# Shaping an antibody against an FCD domain-containing protein

The target is an FCD domain-containing protein from Alphaproteobacteria, and the sequence shown may be one domain of it. Its binding site combines strands, loops and nearby helices.

Target sequence: MTWRDDLDALQFVAKNHGNCLVHRRAFRALLQKPPLQRDCEAFFQEHREAFEAAASAKIDAKTIADGVNFHLNSRQIRASLEEMGAGSRSQFVE

Starting antibody Fv: VH: EVQLVQSGAEVKKPGSSVKVSCKASGGTSIYYLASWVRQAPGQGLEWMGGIFEGDDDGNYAQKFQGRVTITADESTSTAYMELSSLRSEDTAVYYCARASIHQDIEPSWGQGTLVTVSS VL: NFMLTQPHSVSESPGKTVTISCTRSSGSISSRPVYWYQQRPGSAPTTVIYRNSKRASGVPDRFSGSIDSSSNSASLTISGLKTEDEADYYCQSIEASDFALVFGGGTKLTVL

The predicted pose of the binder on its target:
Amino acid sequence: MTWRDDLDALQFVAKNHGNCLVHRRAFRALLQKPPLQRDCEAFFQEHREAFEAAASAKIDAKTIADGVNFHLNSRQIRASLEEMGAGSRSQFVE
Amino acid sequence: EVQLVQSGAEVKKPGSSVKVSCKASGGTSIYYLASWVRQAPGQGLEWMGGIFEGDDDGNYAQKFQGRVTITADESTSTAYMELSSLRSEDTAVYYCARASIHQDIEPSWGQGTLVTVSS
Amino acid sequence: NFMLTQPHSVSESPGKTVTISCTRSSGSISSRPVYWYQQRPGSAPTTVIYRNSKRASGVPDRFSGSIDSSSNSASLTISGLKTEDEADYYCQSIEASDFALVFGGGTKLTVL
Repeated sequence: MTWRDDLDALQFVAKNHGNCLVHRRAFRALLQKPPLQRDCEAFFQEHREAFEAAASAKIDAKTIADGVNFHLNSRQIRASLEEMGAGSRSQFVE
Repeated sequence: EVQLVQSGAEVKKPGSSVKVSCKASGGTSIYYLASWVRQAPGQGLEWMGGIFEGDDDGNYAQKFQGRVTITADESTSTAYMELSSLRSEDTAVYYCARASIHQDIEPSWGQGTLVTVSS
Repeated sequence: NFMLTQPHSVSESPGKTVTISCTRSSGSISSRPVYWYQQRPGSAPTTVIYRNSKRASGVPDRFSGSIDSSSNSASLTISGLKTEDEADYYCQSIEASDFALVFGGGTKLTVL
């Protein structure tokens, strides 16, 4: 993953070979505070599978073409986190 | 190439509201920022707010916070701007503009909608 | 919160070259992409330059955009001026994570 200063966003390569972008604004909503870039990157690394699953779901739902860039909003990411958290929460609490 | 077509001119009384539409056609409407910009007679361009396609909430200039609502209907490729509590100073041409800031694609502009606020 | 400052007007003769400046008041001009729009009287704006230096579709190569970090400014340069270039020109950038658009005040170009 990389940070795009020009877009104020984190980007990662999605299964359609395009870049999925997550703006600092989306992280602000997820973290309920104004996050630094390092906070966004840390949160992504902690929940990478949820971000990738959300991106894959959006690609399938919208039939996003190969190589086309797109974004995720906080609702799409939160939905993926909750889906994976429901499965994970049966294991441990941090 | 995306073409943006706005709703027609409106004449409004002070204190009323106006809702302007902006429909995209001839291209894809995915993954872009829809912005609303107005221009009072003889003045420059003034940003009012914007919304990403697929988001529920817009982002607004402080000057218009509480008076403006920007929405988008993904199924019809149409964005809307509603401005309430109109006053004579709101007389302007209202433009929508769309940019695919995630792609390397130029912004497109609508033709403009004249809103005249007079008694 | 920054402002973009443009000269109010510029004029130049047909065939000559003009440069319209766009100076950012705080923060780096390079931190976000700059756009340039042309607006002829009675018409909607149209995109001339996007992402600092890329020409929009149908825009002649005599139009160019550039960034100068040392003066914290962007520039629109029009060479081989034609009378049809007479218009208002606006620069635009984007504030941080809010995607608020910031417009310059506009420059009236006269071709005489």

The site includes target R4 to D8, the strand residues L21 and H23, and a loop running through I64, V68, N69, F70, H71 and N73. Helices contribute the basic R25, K58, K62 and R75.

All structures and binding outcomes here are computational predictions, not measurements. Numbering is sequential along each chain. Antibody residues are marked VH or VL, and unmarked residues belong to the target. Each trial modifies the current lead, the best design so far, and is compared with it.

## VH loops along the target's H71 loop

What does VH Y31D do in CDR-H1? Computed binding goes up sharply, and this variant becomes the current lead. The tyrosine rests against K58 and V68, whereas aspartate lies against F70 and H71 and hydrogen-bonds to both the backbone and side chain of H71. A short hydrogen-bond acceptor seems to suit this loop better than a bulky ring.

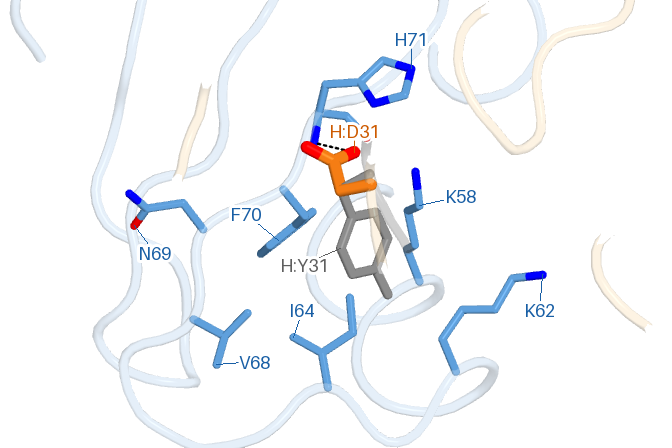
VH Y31D near K58, V68, F70 and H71, with the old side chain gray, the new one orange and target residues blue. In every panel, a dashed line is a polar contact in that particular model; the text follows the consensus of the predictions, so the two can differ.

How does the shorter amide of VH Q103N fare in CDR-H3? It is predicted to be beneficial and is carried forward. Both residues touch N69 and hydrogen-bond to its backbone. Elsewhere, the VH G54 backbone gains a bond to N73, while VH I30 loses its packing against V68 and VH H102 its packing against H23. Asparagine may hold the same bond with less flexibility.

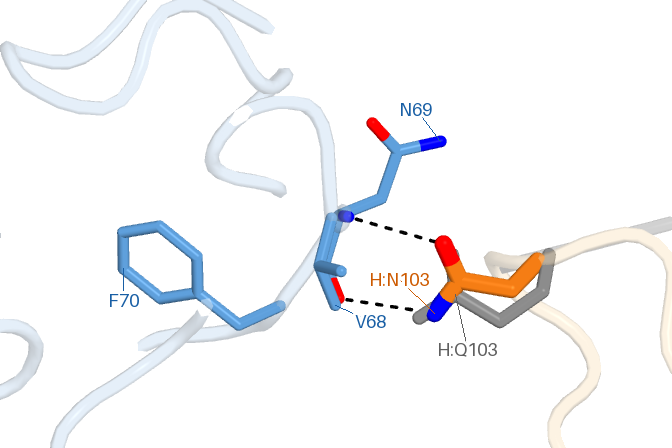
VH Q103N beside V68, N69 and F70.

What about VH H102L, next door? The modelled interaction gets weaker, so histidine stays. Leucine preserves the contacts with L7, L21 and H71 and the backbone bond to N69. It also reaches F70, and VH D31 gains a salt bridge to K58. However, it cannot make histidine's hydrogen bond to H23, a loss that may outweigh those gains in this background.

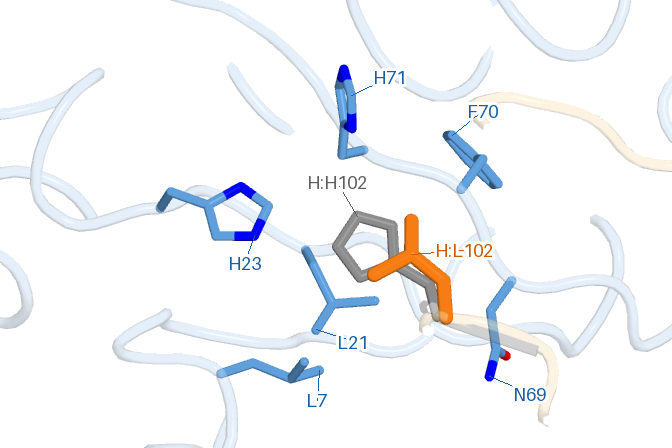
VH H102L among L7, L21, H23, F70 and H71.

What happens when VH D55G removes a side chain from CDR-H2? Computed binding goes down. Aspartate hydrogen-bonds to H71 and N73, while glycine only grazes R75. New contacts elsewhere, including a bond from VH D56 to the S74 backbone, apparently fail to compensate.

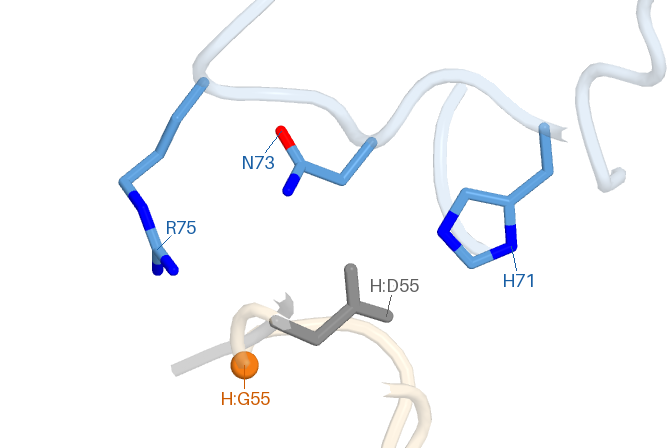
VH D55G with H71, N73 and R75.

Does trimming CDR-H1 with VH I30V matter? The replacement is predicted to be neutral and is not kept. Isoleucine leans on I64, whereas valine just brushes V68, and the VH G54 backbone loses its bond to N73. Neither lost contact appears decisive.

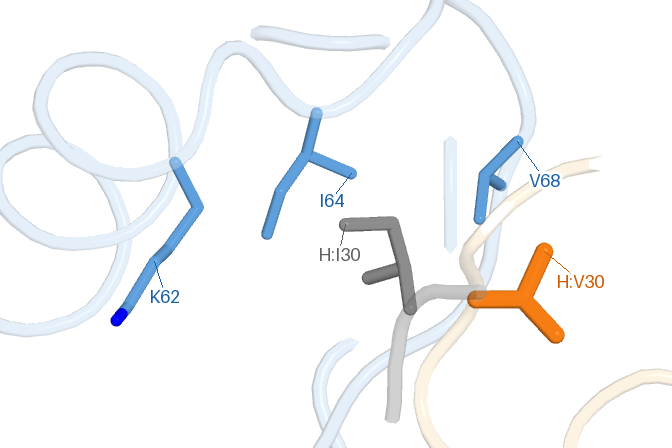
VH I30V near K62, I64 and V68.

How does VH D31Q, a longer and uncharged option in CDR-H1, compare? It comes out behind in the prediction. Glutamine hydrogen-bonds to K58 and H71 but gives up aspartate's contact with F70 and its bond to the H71 backbone. VH F52 also parts from H23. Extra length, lost charge or both could be responsible.

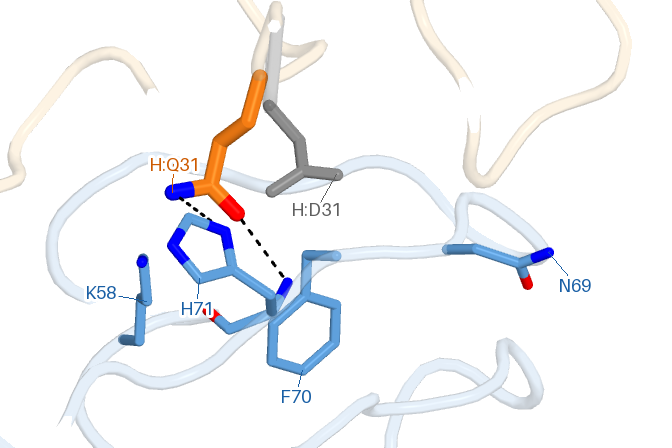
VH D31Q alongside K58, F70 and H71.

What is the effect of a methyl side chain in CDR-H2, through VH D55A? This trial is predicted to be deleterious. Alanine makes no lasting contact with the target, and the missing bonds to H71 and N73 are the likely cost, as with glycine.

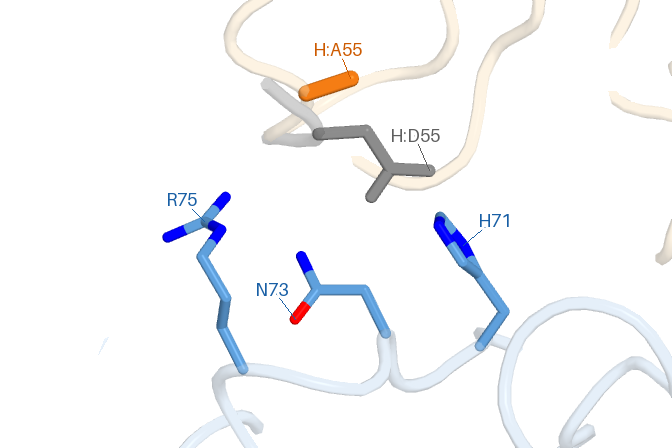
VH D55A near H71, N73 and R75.

## CDR-H3, VL and CDR-H2 around the target's strands

What follows from combining VH H102L and VH N103Q in CDR-H3 with VL A96S in CDR-L3? The modelled interaction weakens. Leucine again trades the H23 bond for contact with F70, and glutamine keeps the bond to the N69 backbone. Serine gives up alanine's packing against L7 and scarcely reaches D8. Each VH residue has already fared worse in a single comparison, so the serine's own effect cannot be judged.

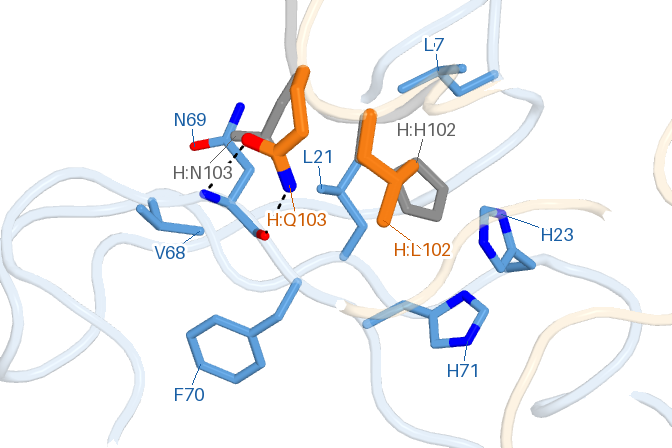
VH H102L and VH N103Q with L7, L21, H23, N69 and F70.

How does an aromatic ring fare in CDR-L1, with VL R32Y? Computed binding is about the same, and the current lead stands. Arginine touches D6 and hydrogen-bonds to the D5 backbone. Tyrosine keeps only the D6 contact, suggesting that the bond adds little.

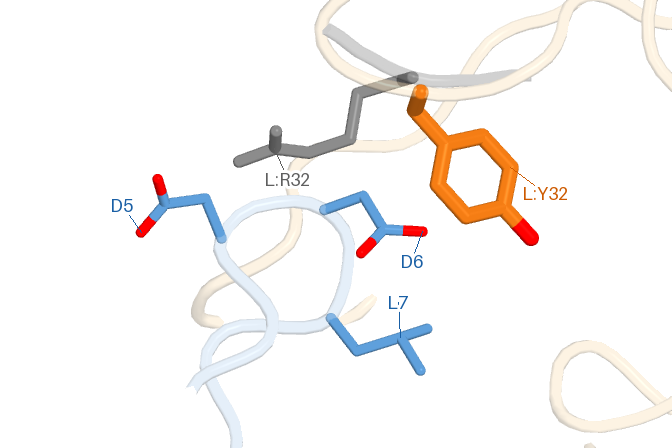
VL R32Y beside D5, D6 and L7.

And the same ring in CDR-H2, with VH D55Y? Here computed binding drops. Tyrosine lies against R25, H71 and N73 and hydrogen-bonds to H23, but aspartate's bonds to H71 and N73 are gone. Broader contact seems a poor substitute for those particular polar links.

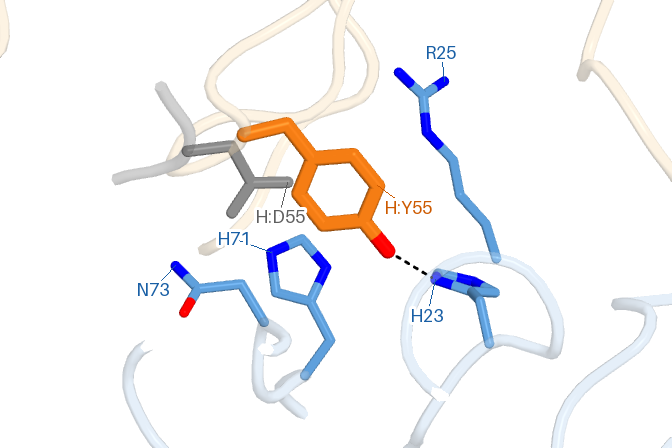
VH D55Y among H23, R25, H71 and N73.

Does exchanging one positive residue for another, VL R32K, affect CDR-L1? The prediction comes out about level, so arginine stays. Like tyrosine, lysine touches D6 without bonding to D5. This position appears tolerant of quite different side chains.

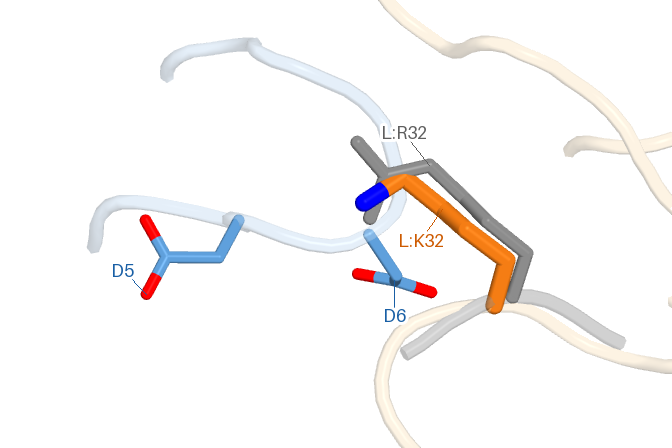
VL R32K next to D5 and D6.

What does the nonpolar ring of VH D55F bring to CDR-H2? It falls behind the current lead in the prediction. Phenylalanine covers R25, H71 and N73, and VH E53 gains a salt bridge to K58 and a backbone bond to H71. Still, every replacement tried at VH 55, small or large, loses the hydrogen bonds to H71 and N73, which points to them as the reason aspartate is preferred.

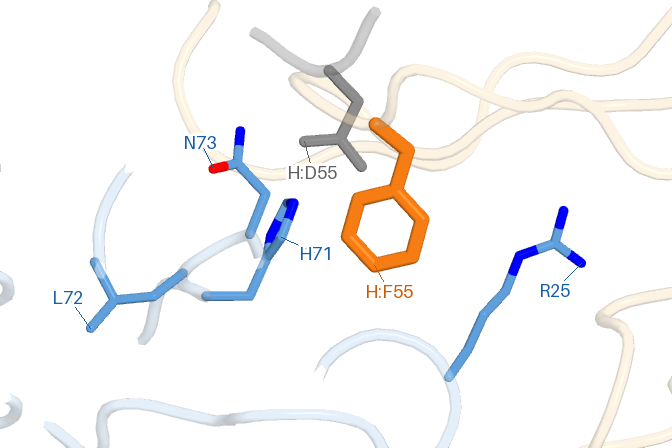
VH D55F with R25, H71 and N73.

How do VH A34V in CDR-H1, VH H102L in CDR-H3 and VL R32N in CDR-L1 behave together? The modelled interaction gets stronger, and all three enter the current lead. Neither residue at VH 34 makes steady contact with the target. Leucine swaps the H23 bond for F70 packing, while asparagine loses the D5 bond and only skims D6.

Nearby, VH I30 gains contact with K62 and F70. VH D31 forms a salt bridge to K58 but loses F70 and its bond to the H71 side chain. Since VH H102L alone is predicted to be deleterious, context seems to matter. Valine might reposition CDR-H1 from within, but no single replacement can be credited.

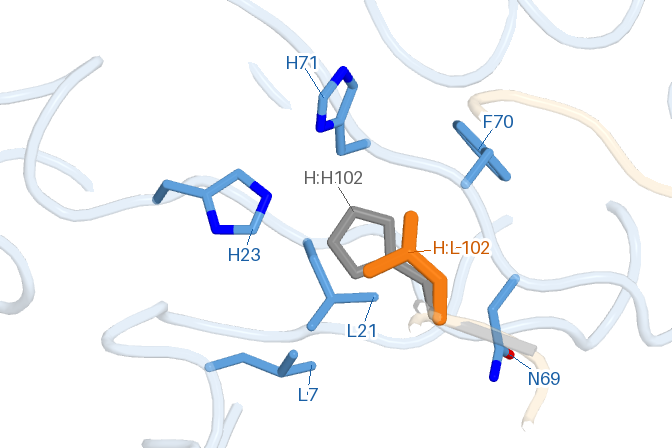
VH H102L surrounded by L7, L21, H23, N69, F70 and H71.

## The L7 patch and the flanks of H71

What happens when VH I101E puts a charge in CDR-H3? Computed binding goes down. Isoleucine sits against L7, which glutamate hardly reaches, and VH L102 loses contact with L7 and H71. A carboxylate is probably ill suited to this hydrophobic patch.

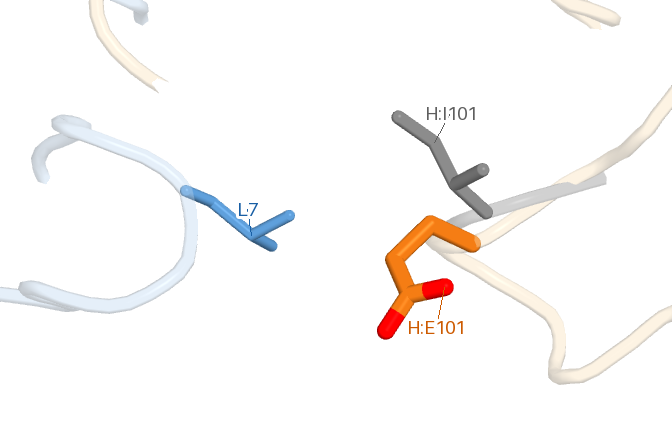
VH I101E beside L7.

What comes of pairing VH F52L and VH G54R in CDR-H2 with VL A96Y in CDR-L3? The combination is predicted to be strongly deleterious. Leucine still meets H71, and tyrosine touches D6 and L7 as alanine does. Arginine loses glycine's backbone bond to R75 and makes only glancing contact with N73 and R75. VH D55 also loses its H71 bond, and VH I101 leaves L7. A bulky cation near R75 is a plausible cause, though this trial does not isolate it.

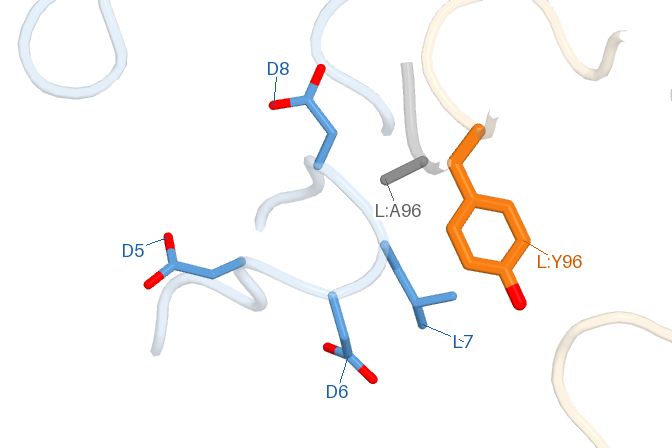
VL A96Y near D5, D6, L7 and D8.

How does VH D31N, which keeps the size but removes the charge, fare in CDR-H1? The modelled interaction becomes much weaker. Aspartate's salt bridge to K58 and its hold on H71 give way to contact with F70 and a bond to the N69 backbone. VH D55 also loses its bonds to H71 and N73. The charge may therefore help align both CDR-H1 and CDR-H2 on the target.

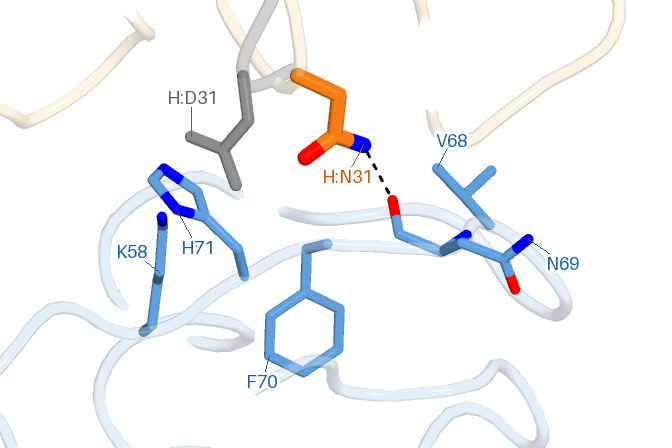
VH D31N with K58, N69, F70 and H71.

## The whole interface

The best design overall carries VH Y31D, VH A34V, VH H102L, VH Q103N and VL R32N. It comes out far ahead of the start in the prediction, with a confidently modelled interface.

Final sequence: VH: EVQLVQSGAEVKKPGSSVKVSCKASGGTSIDYLVSWVRQAPGQGLEWMGGIFEGDDDGNYAQKFQGRVTITADESTSTAYMELSSLRSEDTAVYYCARASILNDIEPSWGQGTLVTVSS VL: NFMLTQPHSVSESPGKTVTISCTRSSGSISSNPVYWYQQRPGSAPTTVIYRNSKRASGVPDRFSGSIDSSSNSASLTISGLKTEDEADYYCQSIEASDFALVFGGGTKLTVL

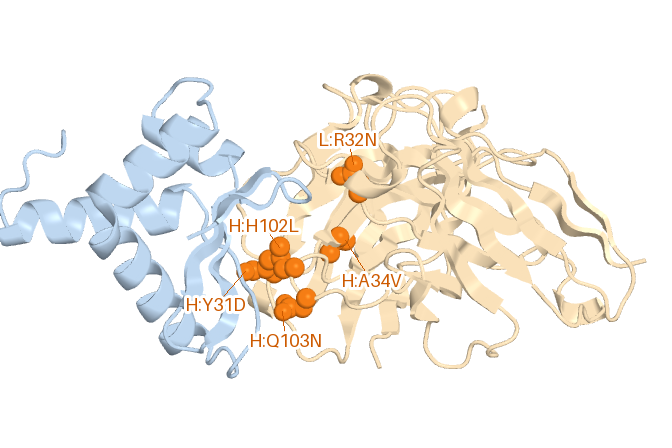
The final complex, with the target pale blue, the binder pale orange and side chains that differ from the start as orange spheres.

The predictions favor short acidic side chains around H71: aspartate at VH 31 for K58 and the H71 backbone, and aspartate at VH 55 for H71 and N73. They prefer asparagine to glutamine at VH 103, beside N69, and a hydrophobic residue at VH 101, against L7. Leucine at VH 102 spans L7, L21, F70 and H71, but comes out ahead of histidine only alongside VH A34V and VL R32N. Salt bridges from VH D56 to R75 and from framework VH E74 to K62 are also modelled, though untested.

VL 32 appears permissive, and VH 30 accepts isoleucine or valine. The predictions argue against replacing the aspartates at VH 31 and VH 55, placing an acid at VH 101 and, less certainly, putting a large positive side chain at VH 54 beside R75.